The surface this binder covers on the Legionella peptidoglycan-N-acetylmuramic acid deacetylase PdaC is a patchwork of loops, strands and a short helical stretch where a valine sits between two tyrosines. The binder is a helical minibinder of 64 residues. All structures and binding effects here come from prediction, not from experiments at the bench.

Target sequence: MQKWLSGLIALIIFAVNPVWAESPTTVTIKKETPTFDLDIKYPQGFANRNIDKVIKAFIDETQQADSNPDASTASTSGKNSLYIDYKLPFQNEKAVSLLFTVSVYSGGAHPNNTVKTFNFIEGQEITLADVFKPESPYLSQIAKVSRAAILEKKLSDEKWVITGTEPTADNYRNWNFTKDGIAIVFDTYQVAAYVYGPQTVEIPRSKLANWLRPEIAKVLWGTQ

Starting binder: MELTEQEKINAVGAKYMKEIQKIIRERGSASSLEERDELKQEFVKLAENEEEAYYLKKYFEEHY

Folding the sequences together gives this model.
């Protein structure tokens, strides 16, 4: 029985999808025990193998953190769990943008949900600052647009939104390239109560044009 | 036995934890106050009696 299960898992893991030239494939790790559910989906098979390495390291690190014994105090009425899924908001010949959702249940009223984003140009991870000209006021401008957008949703009181949208590197750590510009992803609790989940603000490149590095904009969206 | 209000809130949370997690997984996040209230009513519908309904509403308000 155990040997059959191990053989099936190995066969599933190494199966190669012939449509890999321009698209990654989804790797699935699924395990169910009486006390724990594991369901992880992540992409592999990017043309630049450094992307694969960075993503695998993130998955491994996240799995190690979830196995912390302190999490074993969970309620017996709910199983402990780790769920990871991803979206690929942007991919072109040179750039890849990824959004991971991580959901950990270790007791309490609900899972702890977080997001993690990755942005790569030519296989190298870049920061939000790298997208913009040196010494440009990009954070204050992104924060201004983001704050207005979140306040307009009317989900949270003004003080909460102001704190969660302050123009600091940490508040803007999760972001993606999109086909029309960038998206800022505010994590669970960052700008709204748990029930509302993460909040995304899409900012068209036209609102950022004065501060974008021309070489980055060309790679992402073509001329200008 | 006489439970505090908080102990009653915690008890309905524990009793219905699997159903609550299923609701959250299937509905996802709310995008408005109206959708939040709809989600709250799905919690309340789990109740087997009026007392549980009252404490499920409090549970939702406390944690969501």
């Amino acid at each position: 029985m155990q040997k059959w299960l191990s053989g099936l898992i190995a066969l599933i893991i190494f199966a190669v999808n012939p449509v890999w030239a321009e698209s990654p494939t989804t790797v699935t790790i699924k395990k169910e025990t009486p006390t724990f559910d594991l369901d992880i989906k992540y992409p592999q098979g990017f043309a630049n193998r450094n992307i694969d390495k960075v993503i695998k390291a993130f998955i491994d690190e996240t799995q190690q953190a979830d196995s912390n014994p302190d999490a074993s105090t969970a309620s017996t009425s709910g199983k402990n769990s780790l769920y990871i899924d991803y979206k690929l908001p942007f991919q072109n010949e040179k750039a890849v943008s990824l959004l991971f959702t991580v959901s950990v249940y270790s007791g309490g009223a609900h899972p702890n949900n977080t997001v993690k984003t990755f942005n790569f140009i030519e296989g190298q991870e870049i920061t939000l600052a790298d997208v913009f000209k040196p010494e440009s006021p990009y954070l204050s401008q992104i924060a201004k647009v983001s704050r207005a957008a979140i306040l307009e949703k009317k989900l949270s009181d003004e003080k909460w939104v102001i704190t969660g949208t302050e123009p600091t590197a940490d508040n803007y750590r999760n972001w993606n390239f999109t086909k029309d510009g960038i998206a800022i992803v505010f994590d669970t609790y960052q700008v709204a109560a748990y029930v509302y989940g993460p909040q995304t603000v899409e900012i068209p490149r036209s609102k950022l044009a004065n501060w974008l590095r021309p070489e980055i904009a060309k790679v992402l969206w073509g001329t200008q | 036995m006489e439970l505090t209000e908080q102990e009653k809130i915690n008890a309905v949370g524990a009793k219905y934890m699997k159903e609550i997690q299923k609701i959250i997984r299937e509905r996802g996040s709310a995008s408005s106050l109206e959708e939040r209230d709809e989600l709250k009513q799905e919690f309340v519908k789990l109740a087997e009696n009026e007392e549980e309904a009252y404490y499920l509403k409090k549970y939702f308000e406390e944690h969501y």

At the start, Met17 and Lys18 in the binder's first helix rest on target Ala109 and Ser77, respectively. Ser29 and Ala30 in the following loop, and Arg36 in helix 2, gather around target Val195 and Tyr196. The binder's Tyr59, His63 and Tyr64 meet target Ala109, with Tyr64 also reaching His110, Tyr194 and Val195. Each mutant is built on the running best, initially this design, and compared with it.

The swap p.Arg36Met, in helix 2, ranks worse. Arginine lies against target Val195 and Tyr196, while the methionine mutant cannot be placed reliably. Arginine's long stem and flat charged tip may suit a tyrosine ring better than a purely nonpolar chain does.

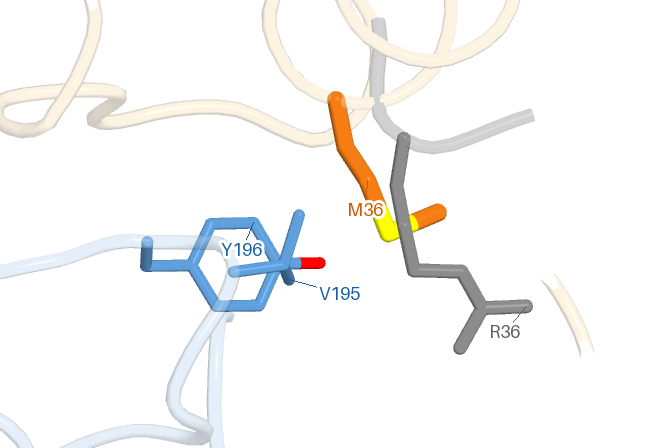
The swap p.Arg36Met beside target Val195 and Tyr196, with the old side chain gray, the new one orange and target residues blue. In every panel, a dashed line is a polar contact in that particular model; the text goes by what most predictions agree on, which may be fewer bonds.

In helix 1, p.Met17Ile ranks about the same, so methionine stays. The branched isoleucine touches target Ser77 instead of Ala109, which looks like an even trade.

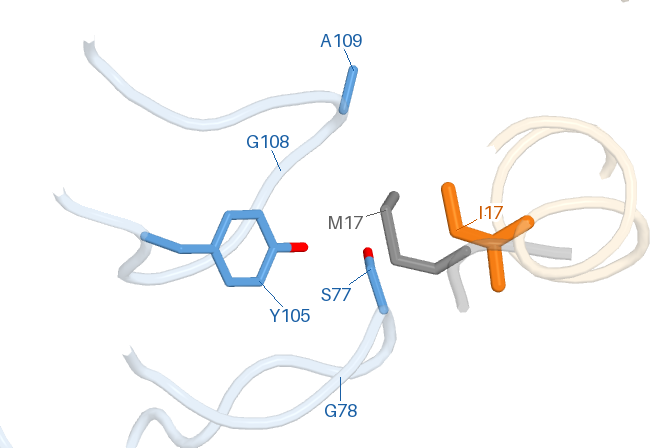
The swap p.Met17Ile near target Ser77, Tyr105 and Ala109.

Combining p.Met17Leu with p.Tyr59Arg in helix 3 is computed to be roughly neutral, and neither is kept. Leucine leaves target Ala109 for Ser77 and Tyr105. Arginine still touches target Ala109 but lacks the tyrosine's hydrogen bond to its backbone. Both swaps may matter little, or their effects may cancel.

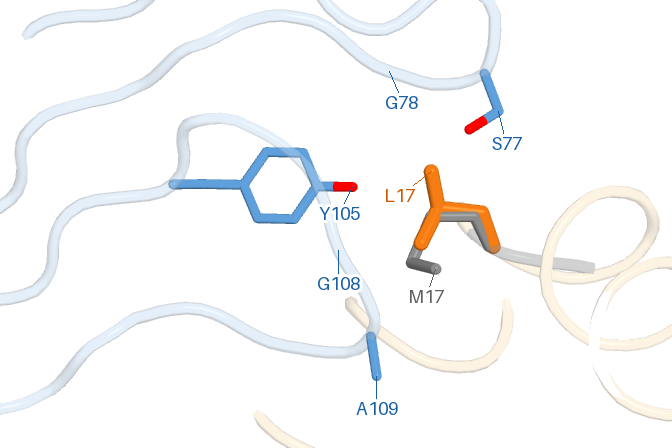
The swap p.Met17Leu near target Ser77, Tyr105 and Ala109.

The mutant with p.Lys18Leu in helix 1 and p.Ser31Phe in the loop is predicted to bind worse. Beforehand, the lysine rests on target Ser77 and the serine only grazes target Leu155. Greasy replacements may be a poor fit for these polar positions, but without a trustworthy model of the new complex, the cause is unclear.

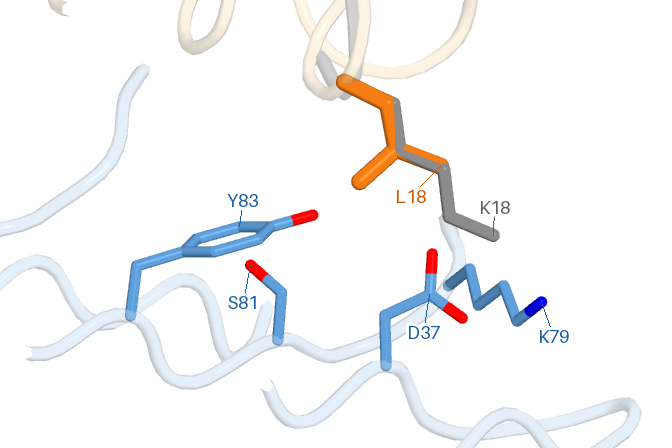
The swap p.Lys18Leu, with the old binder overlaid on the new pose, near target Asp37, Lys79, Ser81 and Tyr83.

Together, p.Leu39Asp in helix 2 and p.Phe60Leu in helix 3 are computed to be unfavorable. Both original residues only brush target Val195, and the mutant's placement is uncertain. Adding a charge and removing a ring could disturb the packing between the binder's own helices.

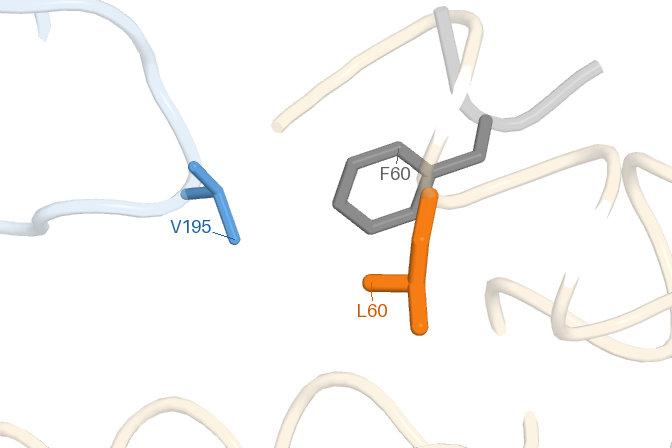
The swap p.Phe60Leu beside target Val195.

With p.Ser29Phe in the loop, the design ranks far better and becomes the running best. Serine meets only target Tyr196, whereas phenylalanine spreads across Tyr194, Val195, Tyr196, Gly197 and Pro198. Binder Met17 also picks up target Tyr105. The likely reason for the gain is that tyrosine rings, a proline and a glycine's unobstructed backbone offer a broad surface for a flat aromatic side chain.

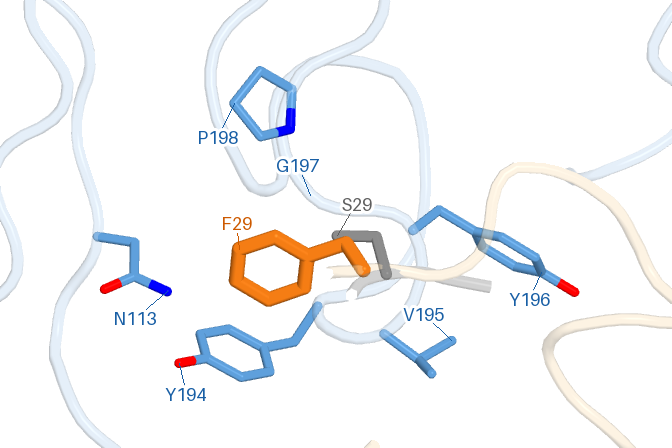
The swap p.Ser29Phe with target Asn113 and the stretch from Tyr194 to Pro198.

Adding p.Gln21Arg in helix 1 and p.Leu39Lys in helix 2 gives a mutant predicted to bind far worse. Binder residue 21 moves from target Pro111 to Tyr105, and the lysine settles against target Val195. The binder's Phe29 loses target Tyr194, while its Met17 contact and Tyr59 hydrogen bond with target Ala109 disappear. Both mutants that put a charge at position 39 fare badly, suggesting a nonpolar preference, though each carries another swap.

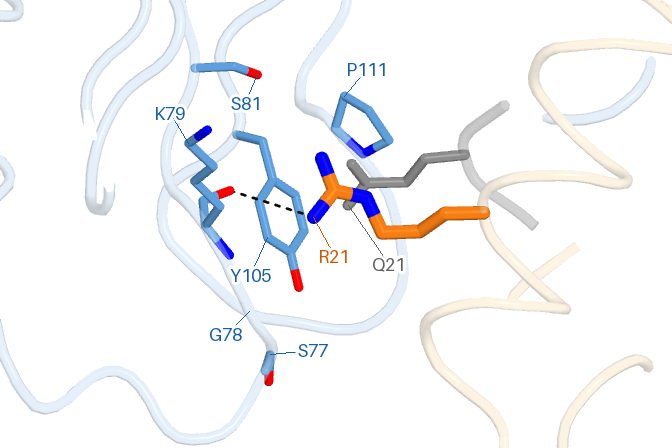
The swap p.Gln21Arg near target Ser77, Tyr105 and Pro111.

The loop pair p.Ala30Pro and p.Ser31Gln ranks better, and both join Phe29 in the running best. Alanine's backbone hydrogen bond with target Val195 goes, as proline has no amide hydrogen to donate. Proline instead nestles against target Val195 and Tyr196, with a backbone hydrogen bond to Gln199. Where serine has no consistent partner, glutamine reaches far enough to hydrogen bond with target Lys153 and the Pro198 backbone. Binder Leu33 gains target Leu155, although some packing on target Ala109 and Val195 is lost elsewhere. This mutant alone cannot divide the credit between the swaps.

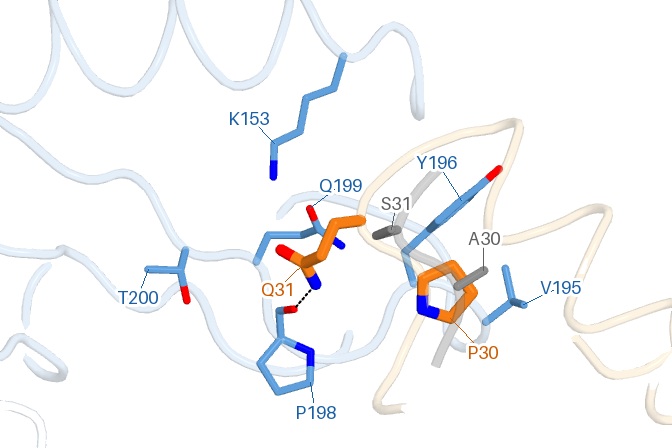
The swaps p.Ala30Pro and p.Ser31Gln with target Lys153, Val195, Tyr196, Pro198 and Gln199.

Next, p.Phe29Leu is computed to be strongly unfavorable. In the running best, the ring covers target Asn113, Tyr194, Tyr196, Gly197 and Pro198, but leucine keeps only Tyr196. Binder Gln31 finds other hydrogen bonds while losing target Lys153, and binder Pro30 lets go of target Tyr196 and Gln199. Being hydrophobic is apparently not enough here.

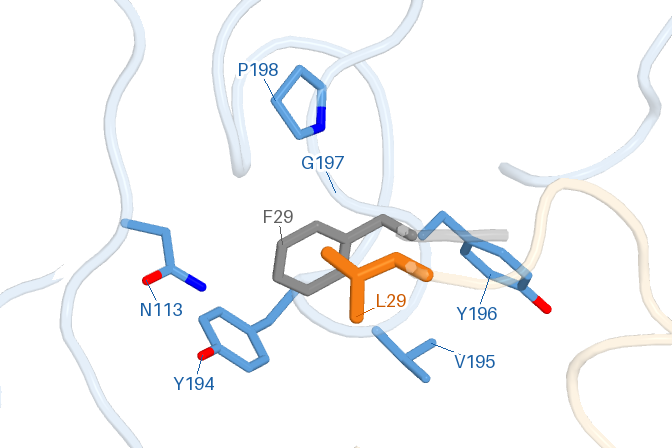
The swap p.Phe29Leu among target Asn113, Tyr194, Tyr196 and Pro198.

Pairing p.Phe29Leu with the reversion p.Pro30Ala ranks far worse. Alanine recovers its backbone hydrogen bond with target Val195, but leucine touches only that valine, and binder Gln31 again loses target Lys153. A more flexible loop does not seem to make up for the missing ring.

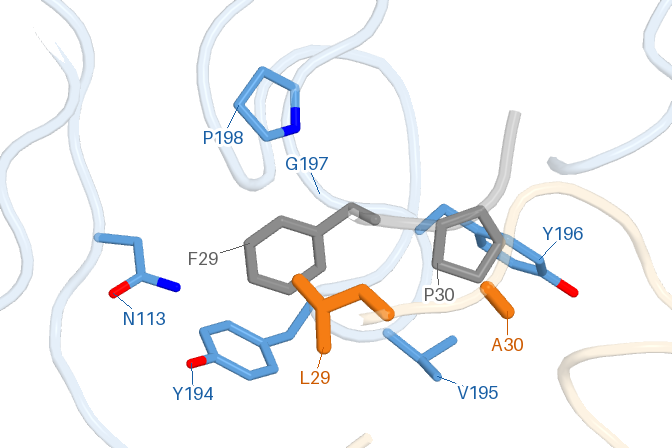
The swaps p.Phe29Leu and p.Pro30Ala with target Asn113 and Tyr194 through Pro198.

On its own, p.Pro30Leu is predicted to bind far worse. Leucine still contacts target Val195 and Tyr196, but the backbone hydrogen bond switches from Gln199 to Val195 and the binder shifts. Despite new hydrogen bonds elsewhere, binder Met17, Gln21 and Arg25 lose their packing against target Tyr105, Pro111 and Tyr83, respectively. Proline's rigidity probably helps seat the loop and helix 1 together.

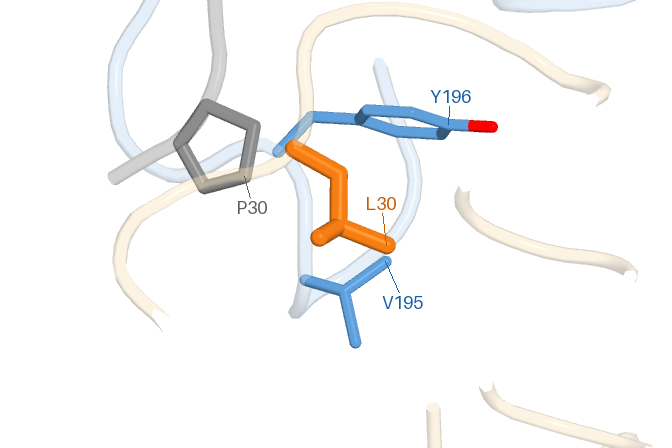
The swap p.Pro30Leu beside target Val195 and Tyr196.

The p.Phe29Met mutant ranks far worse. Methionine reaches target Tyr194, Val195 and Gly197 but misses Asn113, Tyr196 and Pro198. Binder Pro30 and Gln31 lose their hydrogen bonds to target Gln199 and Lys153, and binder Leu33 leaves target Leu155. A flexible chain seems unable to brace the loop as the ring does.

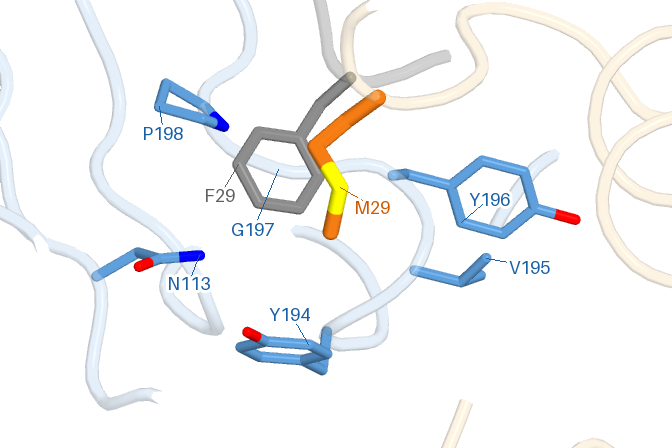
The swap p.Phe29Met with target Asn113 and Tyr194 through Pro198.

Making p.Phe29Ile and p.Gln31Asp at once is computed to be highly unfavorable. No dependable pose emerges, so the new contacts are unknown. Losing the ring fits the other results at position 29. Aspartate might complement the charge of target Lys153, but it is shorter than glutamine and cannot donate a side-chain hydrogen bond to the target's Pro198 backbone.

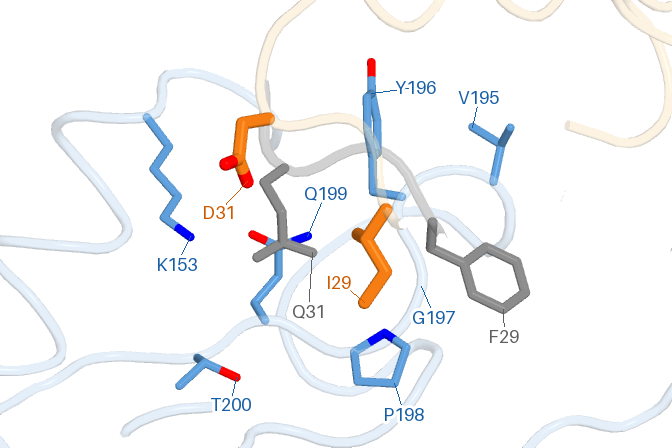
The swaps p.Phe29Ile and p.Gln31Asp near target Lys153 and Val195 through Thr200.

Back in helix 2, p.Arg36Asn is predicted to bind far worse. The shorter asparagine keeps target Tyr196 but no longer reaches Val195. Since the fairly long methionine also ranks below arginine in the starting design, both reach and the charged tip may matter.

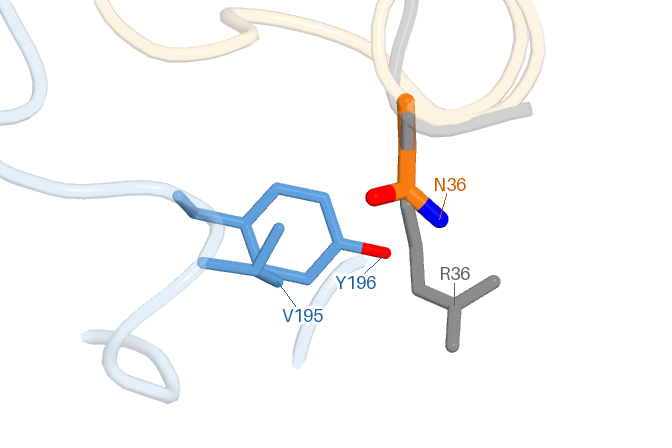
The swap p.Arg36Asn beside target Val195 and Tyr196.

With p.Pro30Ile, the design ranks worse. Like leucine, isoleucine keeps the packing on target Val195 and Tyr196 and moves the backbone hydrogen bond from Gln199 to Val195. Helix 1 loses the same packing as well, and contacts gained elsewhere evidently do not compensate. This again suggests that proline contributes through backbone shape.

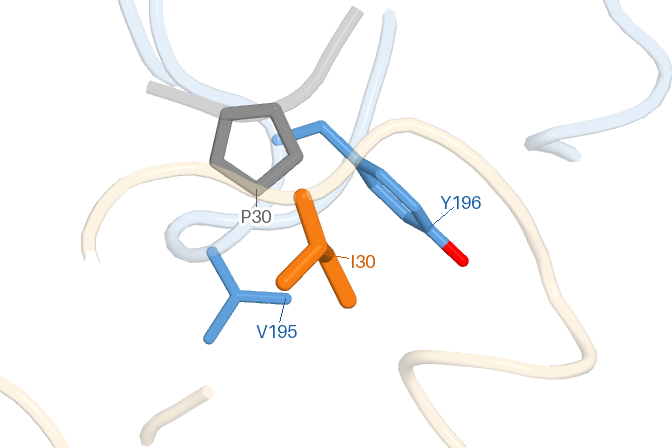
The swap p.Pro30Ile beside target Val195 and Tyr196.

At the binder's C-terminus, p.Tyr64Trp is computed to be favorable and is kept. Tryptophan has the same target partners as tyrosine, His110, Tyr194 and Val195, and retains the backbone hydrogen bond with Val195. Elsewhere, binder Met17 gains target Pro111. The larger ring may cover the same patch more fully, though the contacts alone do not settle this.

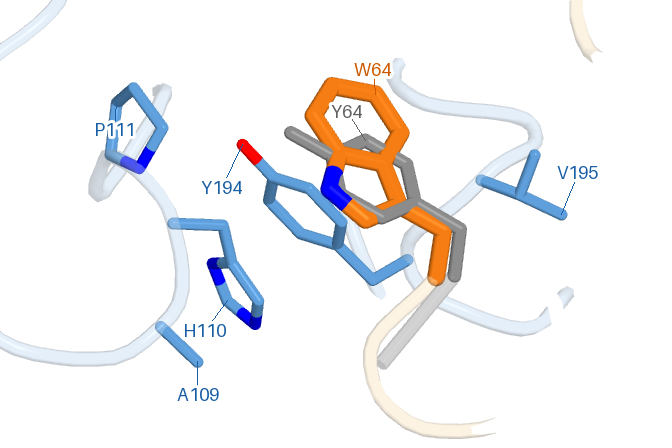
The swap p.Tyr64Trp with target His110, Tyr194 and Val195.

The best design overall carries p.Ser29Phe, p.Ala30Pro, p.Ser31Gln and p.Tyr64Trp. It ranks far better than the starting binder, and its interface is modelled with confidence.

Final binder: MELTEQEKINAVGAKYMKEIQKIIRERGFPQSLEERDELKQEFVKLAENEEEAYYLKKYFEEHW

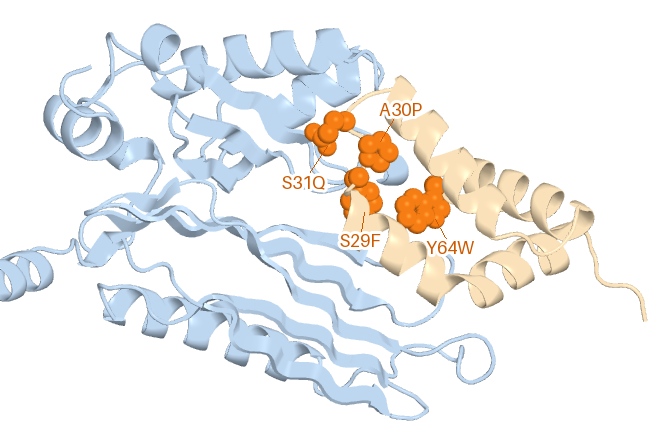
The whole final complex, with the target pale blue, the binder pale orange and side chains that differ from the start as orange spheres.

For this target, the predictions favor a binder that wraps the stretch from Tyr194 to Thr200. The clearest preference is for phenylalanine at binder position 29, lying across the target's tyrosines and Pro198, followed by a rigid proline at 30. Glutamine at 31 supplies hydrogen bonds to target Lys153 and the backbone of Pro198 and Thr200, although its effect is never isolated. Arginine is favored at binder position 36, spanning target Val195 and Tyr196, and tryptophan at 64, against target His110, Tyr194 and Val195. Binder position 17 appears to tolerate other aliphatic side chains.

The predictions argue against aliphatic replacements for Phe29 or Pro30, and against shorter, neutral substitutes for Arg36. With less certainty, because the evidence comes from paired swaps, they also discourage a charge at binder position 39 and hydrophobic residues at 18 and 31.